Client: The target is indolethylamine N-methyltransferase-like isoform X7 from Hyla sarda, possibly just one domain of it.

Target sequence: MRTISSDSGGVITNGHIKGRTLLQFNPGPAPYKLLVCCDFFEEINVLEFNEENSKELRKWLKKDPGALDWTRASQYACTLEGKSNGWIEKEEQLRERIKRVIDCDLTADPLVTPGTLPPVDCILSIGGLESIINDQDNFRKNLGKMAALLKVGGHVAFFGAINGKSYKVGEHLVPCFGYNEGFLKAALRDTGFVIESLERRPGVDISDYIIYDSFVYVRARKVRET

Starting binder: NKRLRKDLVRLYVMPGRLAEKAAENPGDPKLRIRFQSQVNFFVDDLFVLYGSDDEDDVEAILDFLKENMPELAEAFEEVYKRRR

Structure prediction before any mutation:
């Protein structure tokens, strides 16, 4: 089964997305999702909504011995690019390219204090947007907040899951907002995007604990402010 | 694989602690959203890690899931069998 992270490299590498600056939207604690982006962007910015995530990422950036060890993920990502022996160099390149790690308040509007981050050329969201929403109105509102960080003419590479399922963690049930392709298209278009590419890949459907019905991969260009 | 198990515990504790705080503070939507976000990151990162060819890593992940998220463990085991 292919993962969202393994498929994101193709969207970035196919030559349709260009620019100098990238923002990764709410990636969580893991840096490996950005390894391929070093070939295409001189400046990488990371936006986090949980300070424990940014704390872990900062530990990794400075090679703190207590940092989470993402070696296996970095090796895997480099193997997908045909460069399994180059993962150390790739991690160092990523450490050089990450210029900002920004802590955000989920309820803030705007998400980033004006003047802190200039609008970027590209936004990468690998599950980052849907991870912070639980209904259709919240999805649209937060999509708009994310879009405000992007230059007109810039691109979003959005990677998500169709009809996500709830999970149990210990004794707690995590509710999930499921959305379909039609909703996603409408939300993007209403927010000022033209969809240049949308692909679906089958997920795994195993009983009540399926991970995804399908993956969705979108490249969209921002054509207007909203 | 002692280091991987320690890191899995740290990654799992993050959503677990947020779940407890969210249950204690039901009127605070920020805690619920942070909890949901951390679970999604944990699951996504586990799927990247199962792409490893190291059988000890996969076994460590599955052992951890069986103890802490048994419903998800079955799904990961099925995916792993199909890839191998």
């Amino acid at each position: 089964m292919r993962t969202i992270s393994s498929d994101s490299g193709g969207v970035i590498t196919n030559g349709h997305i260009k620019g100098r600056t990238l923002l990764q939207f709410n990636p969580g604690p893991a840096p490996y999702k950005l390894l391929v982006c070093c070939d295409f962007f001189e400046e990488i910015n990371v936006l986090e909504f949980n300070e424990e995530n940014s704390k872990e990422l900062r530990k990794w950036l400075k090679k703190d011995p207590g940092a989470l060890d993402w070696t296996r993920a970095s090796q895997y990502a480099c193997t997908l690019e045909g460069k399994s022996n180059g993962w150390i160099e790739k991690e160092e390149q990523l450490r050089e390219r990450i210029k900002r790690v920004i802590d955000c308040d989920l309820t803030a509007d705007p998400l980033v204090t004006p003047g802190t981050l200039p609008p970027v050329d590209c936004i990468l969201s690998i599950g980052g947007l849907e991870s912070i929403i639980n209904d259709q109105d919240n999805f649209r509102k937060n999509l708009g907040k994310m879009a405000a960080l992007l230059k007109v003419g810039g691109h979003v590479a959005f990677f998500g899951a169709i009809n996500g399922k709830s999970y149990k963690v210990g004794e707690h049930l995590v509710p999930c907002f499921g959305y379909n392709e039609g909703f996603l298209k409408a939300a993007l278009r209403d927010t000022g995007f033209v969809i240049e590419s949308l692909e679906r890949r089958p997920g795994v459907d195993i009983s009540d604990y399926i991970i995804y019905d399908s993956f969705v991969y979108v490249r969209a260009r921002k054509v207007r402010e909203t | 694989n002692k280091r991987l198990r320690k890191d899995l515990v740290r990654l799992y504790v993050m959503p677990g602690r947020l779940a407890e705080k969210a249950a204690e503070n039901p009127g605070d939507p920020k805690l619920r959203i942070r909890f949901q976000s951390q679970v999604n990151f944990f699951v996504d990162d586990l799927f990247v890690l199962y792409g490893s060819d190291d059988e000890d890593d996969v076994e460590a992940i599955l052992d951890f899931l069986k103890e802490n998220m048994p419903e998800l463990a079955e799904a990961f085991e099925e995916v792993y069998k199909r890839r191998r």

Consultant: Every structure, gain and loss discussed here is a computational estimate, not a measurement.

Client: The first step is L49->F in binder helix 2, where leucine grazes target R72 and A73. What happens?

Consultant: By the model, binding becomes less likely. No reliable pose emerges, so contacts cannot explain why. The starting binder remains the working design.

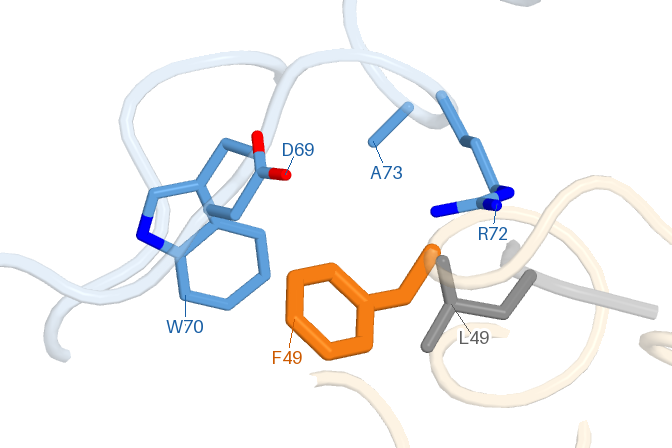
L49->F near target W70, R72 and A73, with the old side chain gray, the new one orange and target residues blue. In every panel, a dashed line is a polar contact in that particular model; the discussion ignores those that don't recur across predictions.

Client: What about G51->L/V79->E? G51 has no lasting contact, and V79 brushes target V204 and I206.

Consultant: This pair is less likely to bind in the model and is dropped. Its pose is uncertain. A charge beside nonpolar residues may be costly, but neither mutation is isolated.

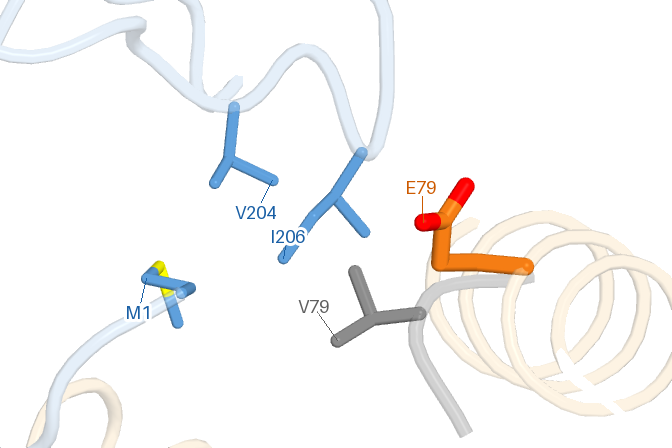
V79->E near target M1, V204 and I206.

Client: And N40->F/G51->L/D53->G? N40 lightly touches target S131 and Y167, while G51 and loop residue D53 have no steady partners.

Consultant: The model finds this more likely to bind, making it the working design. F40 rests against target I4 and G127, L51 meets target M1 and Y76, and G53 stays free. Burying more nonpolar surface along helix 2 plausibly helps, though the credit belongs to the set.

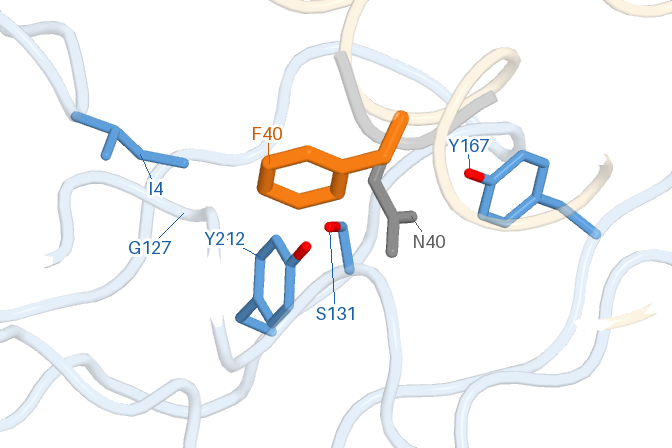
N40->F near target I4, G127, S131 and Y167.

Client: Next is D7->S/D44->E. In helix 1, D7 contacts target L68 and hydrogen-bonds to the D69 backbone. D44 skims target I4, S5 and Y32.

Consultant: Binding is predicted to be more likely, and both mutations carry forward. S7 keeps the backbone bond, and E44 still makes only glancing contact. Elsewhere, binder M14 reaches target E56 and binder R34 reaches target L106. The local contacts leave the gain unexplained.

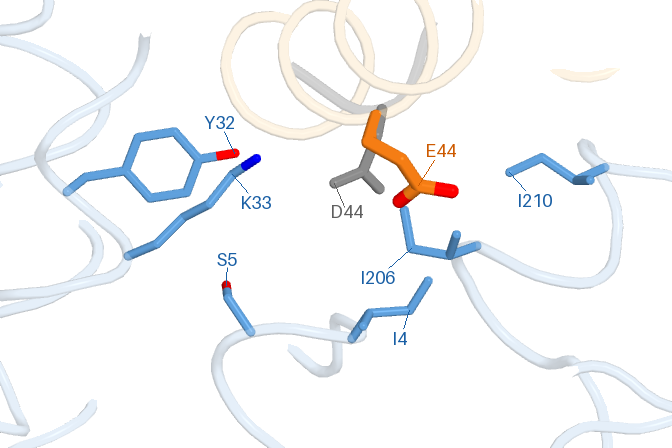
D44->E near target I4, S5 and Y32.

Client: How does R3->K/L11->W fare? R3 lies against target D69, and L11 against target L68 and W70.

Consultant: It is less likely to bind, by the model, and is set aside. Both positions keep their partners, although binder R34 loses target L106. Tryptophan's bulk may disturb the fit, but the contacts give no clear cause.

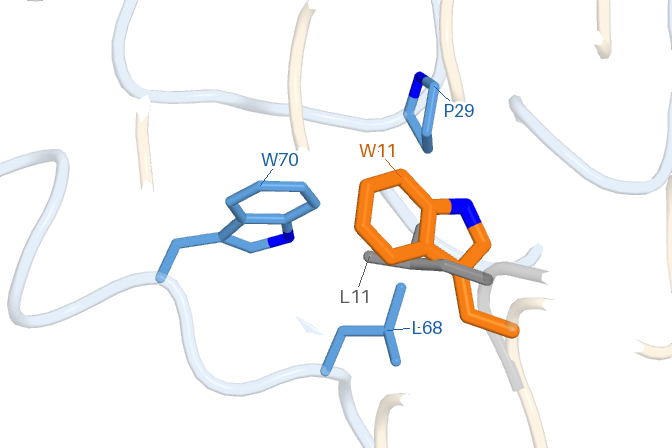
L11->W near target P29, L68 and W70.

Client: Consider S52->L/D57->E/L72->W. S52 touches target R72 and Y76, D57 forms a salt bridge with that arginine, and L72 meets target Y209.

Consultant: The model makes binding far less likely, so the working design stands. L52 contacts target A73 and Y76, E57 keeps the bridge, and W72 spreads across target Y167, V169, Y209 and I210. Binder L49 loses target W70, suggesting that the added bulk compromises existing packing.

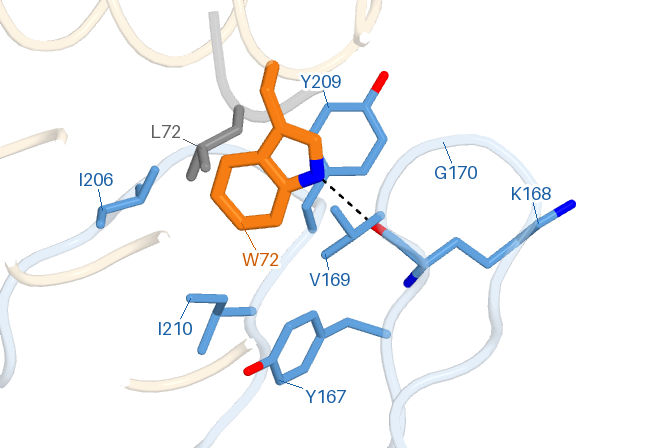
L72->W near target Y167, V169, Y209 and I210.

Client: What of L18->M/F41->Y/E44->N? F41 lies along the target's N26 to P29 loop. L18 grazes target N50, and E44 grazes target I4 and Y32.

Consultant: This set is computed to be far less likely to bind and is discarded. M18 reaches target E52, Y41 hydrogen-bonds to the target N26 backbone, and N44 remains peripheral. Binder R34 loses its bond to target N50. Accommodating tyrosine's hydroxyl may cost more than its bond returns.

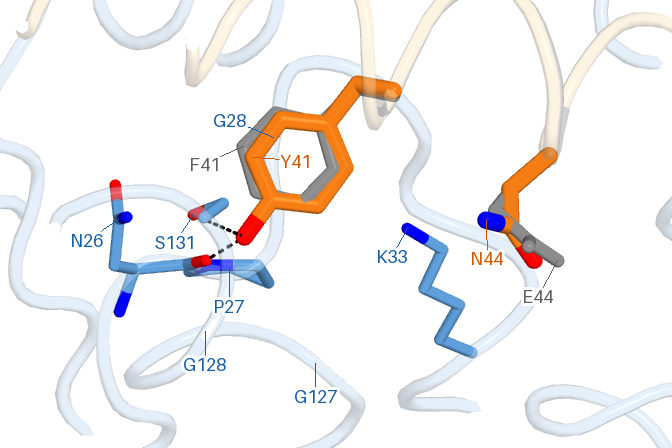
F41->Y/E44->N near target N26, P27, G28 and K33.

Client: And V39->L alone? The valine sits against target Y167, V169 and V174.

Consultant: Leucine makes binding more likely in the model and joins the working design. Of those partners it keeps only V169, so extra contact is not the explanation. Its greater preference for helices may help.

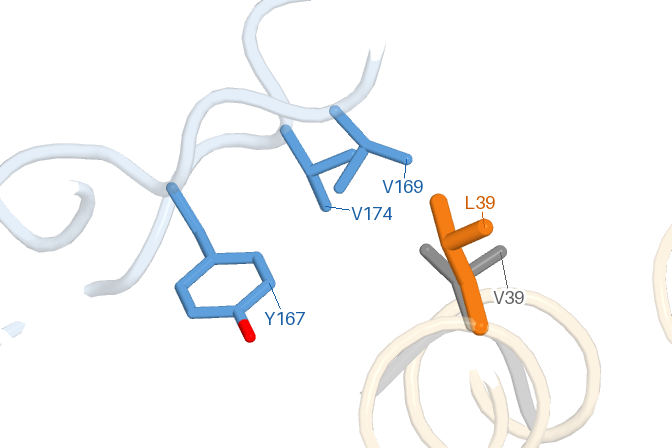
V39->L near target Y167, V169 and V174.

Client: Then comes L39->F/F41->Y/L72->A. L39 touches target V169, F41 covers target N26 to P29 and G127, and L72 now has no steady partner.

Consultant: Predicted binding is far less likely, and none is kept. F39 adds target Y167 and Y209, Y41 bonds to the target backbone at N26 and G128, and A72 meets target Y209. However, binder K30 loses its salt bridge to target D105, and binder R34 loses contacts with target N50. Y41 is again a suspect, though not isolated.

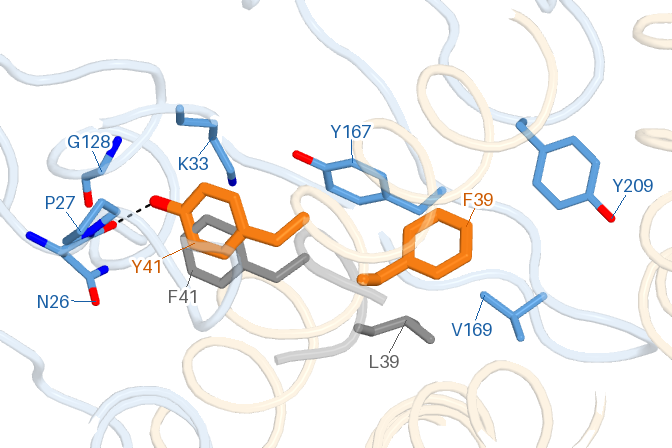
L39->F/F41->Y near target N26, G128, Y167 and V169.

Client: What does V43->K/L49->F do? V43 brushes target I206, and L49 leans on target W70.

Consultant: It leaves the design far less likely to bind, by the model, and is dropped. K43 meets target I210 and F49 keeps target W70, while binder S37 loses its bond to target N26. Lysine may dislike these nonpolar surroundings, and F49 alone is already unfavorable in the first step.

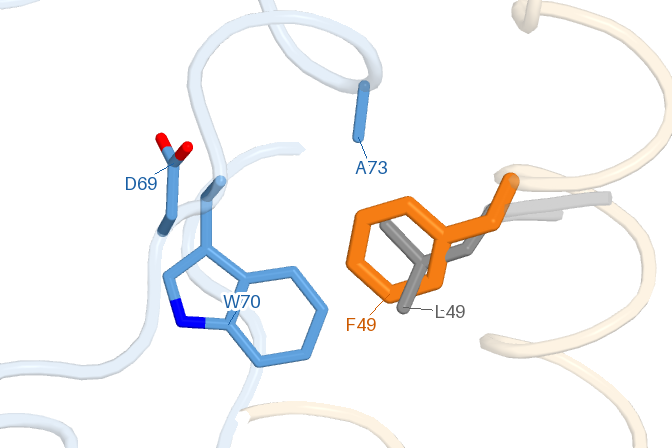
L49->F near target D69, W70 and A73.

Client: How about D45->N? D45 hydrogen-bonds to target Y32, touches target W70 and forms a salt bridge with target K33.

Consultant: The model rates binding less likely, so aspartate stays. N45 preserves the hydrogen bond and the tryptophan contact but loses the bridge. Since the side chains are similar in size, the charge probably matters.

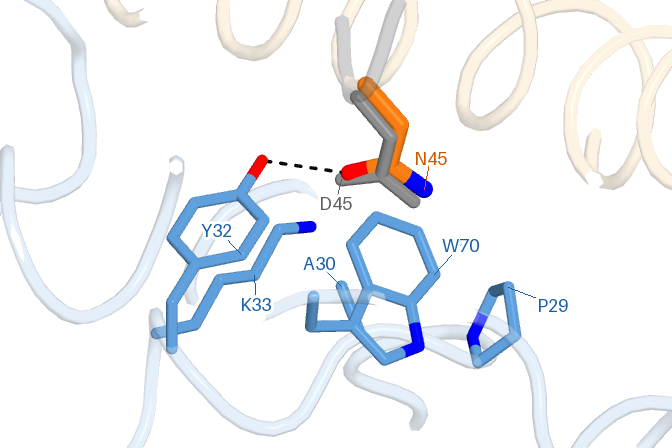
D45->N near target Y32, K33 and W70.

Client: And D45->N/D57->E, changing the acids paired with target K33 and R72?

Consultant: This too is predicted less likely to bind and is not kept. E57 retains its bridge and adds packing against target R72, apparently without making up for the bridge that N45 loses.

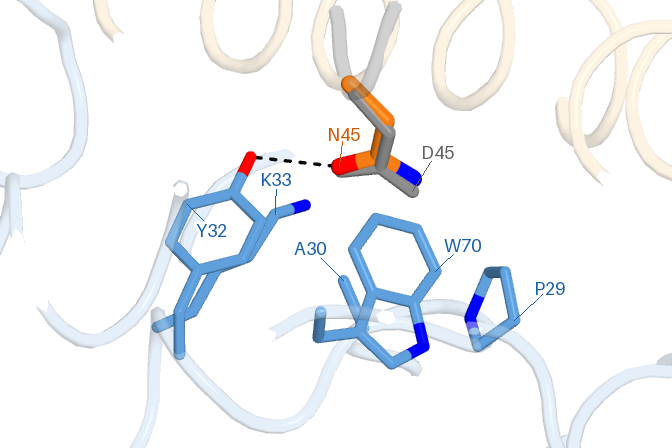
D45->N near target P29, A30, Y32 and K33.

Client: Take S37->Y/F41->G. S37 hydrogen-bonds to target N26 and S131, and F41 covers the target's N26 to P29 loop.

Consultant: By the model, binding is far less likely, and the working design is unchanged. Y37 reaches target F25, P27 and E48, among others, but G41 hardly touches anything. The new ring probably cannot replace the lost one, and glycine may also loosen the helix.

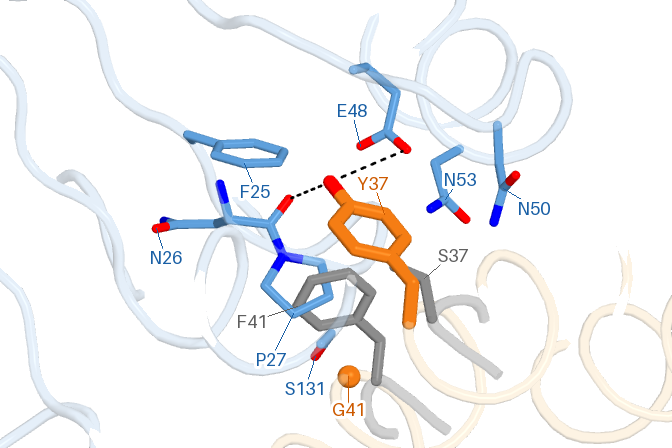
S37->Y/F41->G near target F25, N26, P27 and E48.

Client: What follows from L11->A/D45->E? L11 rests on target L68 and W70, and D45 engages target Y32, K33 and W70.

Consultant: The pair is far less likely to bind in the model and is discarded. A11 falls out of contact, while E45 keeps the bridge but loses the hydrogen bond to target Y32. The pose shifts, and binder R10 loses its bridge to target E56. Lost nonpolar packing and a longer acid could both contribute.

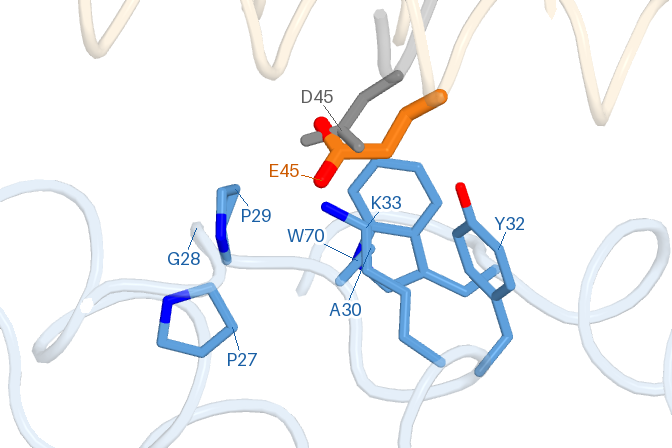
D45->E near target A30, Y32, K33 and W70.

Client: What about S52->G/A75->H? S52 touches target R72 and Y76, while A75, in helix 4, has no stable contact.

Consultant: Binding becomes more likely, by the model, and this is the new working design. H75 lies against target I206 and D208 and hydrogen-bonds to the I206 backbone, while G52 only skims its old partners. The new attachment may explain the gain, but the glycine could contribute too.

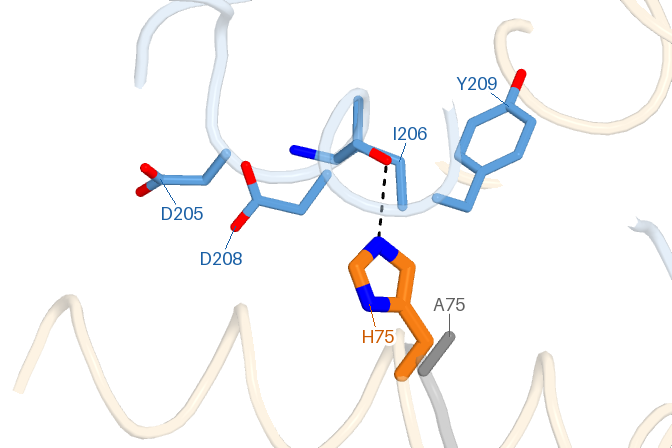
A75->H near target I206, D208 and Y209.

Client: And F35->N/V48->M/G52->E? F35 contacts target H172, V48 meets target Y32 and A73, and G52 skims target R72 and Y76.

Consultant: The model finds this far less likely to bind, so it is dropped. Binder M48 and E52 both rest on target Y76, but N35 leaves target H172, and binder R34 loses its hydrogen bonding to target N50. Those losses may outweigh the added packing.

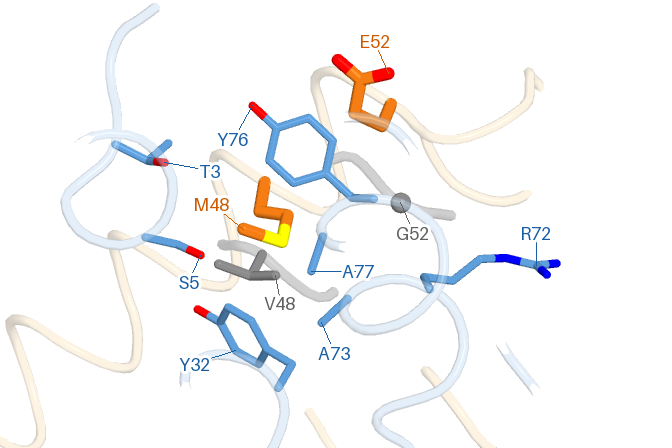
V48->M/G52->E near target Y32, A73 and Y76.

Client: How does F40->M/G52->W/R82->S do? F40 nestles among target I4, G127, S131 and F159, G52 grazes target R72 and Y76, and R82 bridges to target D208.

Consultant: It is predicted far less likely to bind and is set aside. Of the ring's partners, M40 keeps only I4, turning toward target Y209 and I210. W52 meets target Y76 and T79, and S82 loses the bridge. Giving up both aromatic packing and a charge pair is a plausible cause.

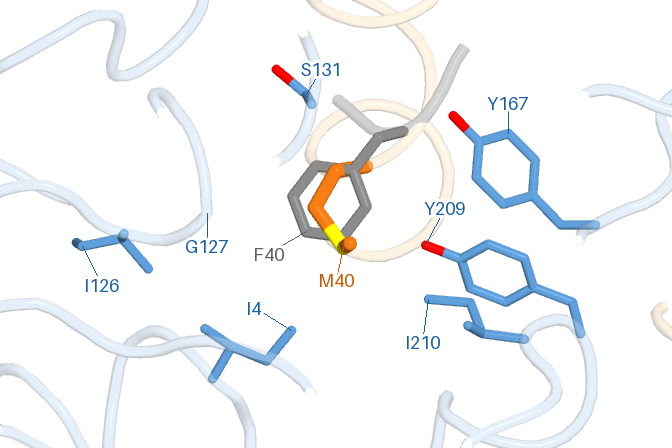
F40->M near target I4, G127, S131 and I210.

Client: What of A23->I/L72->V? A23 has no steady partner, and L72 just brushes target V169.

Consultant: Binding is less likely in the model, and neither is kept. I23 meets target H172, and V72 meets target I206 and Y209. Binder F35 loses that histidine, and binder R34 loses its bonds to target N50, so the new contacts may displace more useful ones.

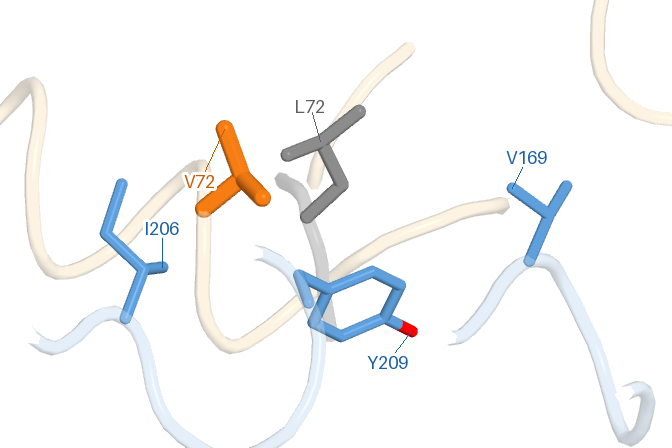
L72->V near target V169, I206 and Y209.

Client: Which design comes out best?

Consultant: The one carrying D7->S/V39->L/N40->F/D44->E/G51->L/S52->G/D53->G/A75->H. By the model, it is far more likely to bind than the start, and its interface is predicted with confidence.

Final binder: NKRLRKSLVRLYVMPGRLAEKAAENPGDPKLRIRFQSQLFFFVEDLFVLYLGGDEDDVEAILDFLKENMPELAEHFEEVYKRRR

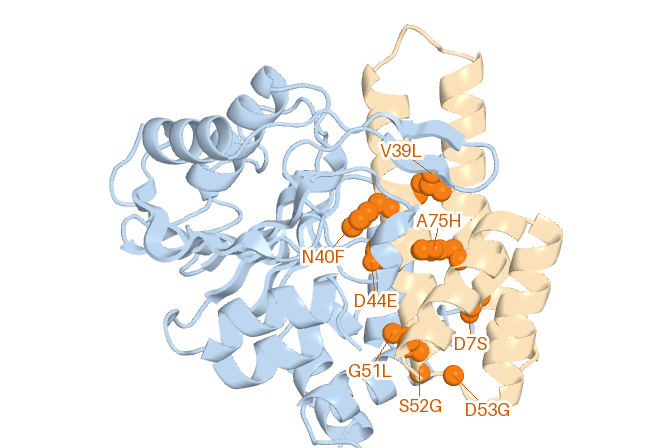
The final complex, with the target pale blue, the binder pale orange and side chains that differ from the start as orange spheres.

Client: What does this target want from a binder?

Consultant: The predictions favor an interface centered on binder helix 2, with phenylalanine at 40 against target I4 and F159, phenylalanine at 41 along the target's N26 loop, and leucines at 39, 49 and 51. They also favor aspartate at 45, pairing with target K33 and bonding to Y32. Single mutations directly support the choices at 39, 45 and 49. The rest is inferred from combinations.

Around that core, the favored design has leucine at 11 against target L68 and W70, histidine at 75 against target I206, and salt bridges from binder K30, D57 and R82 to target D105, R72 and D208, respectively. Binder R34 bonds to target N50, an interaction that many poorer variants weaken.

The predictions disfavor neutralizing position 45, putting phenylalanine at 49, and combinations that replace F40 or F41 or put large side chains at 52. Extra contacts tend not to pay when established ones are lost.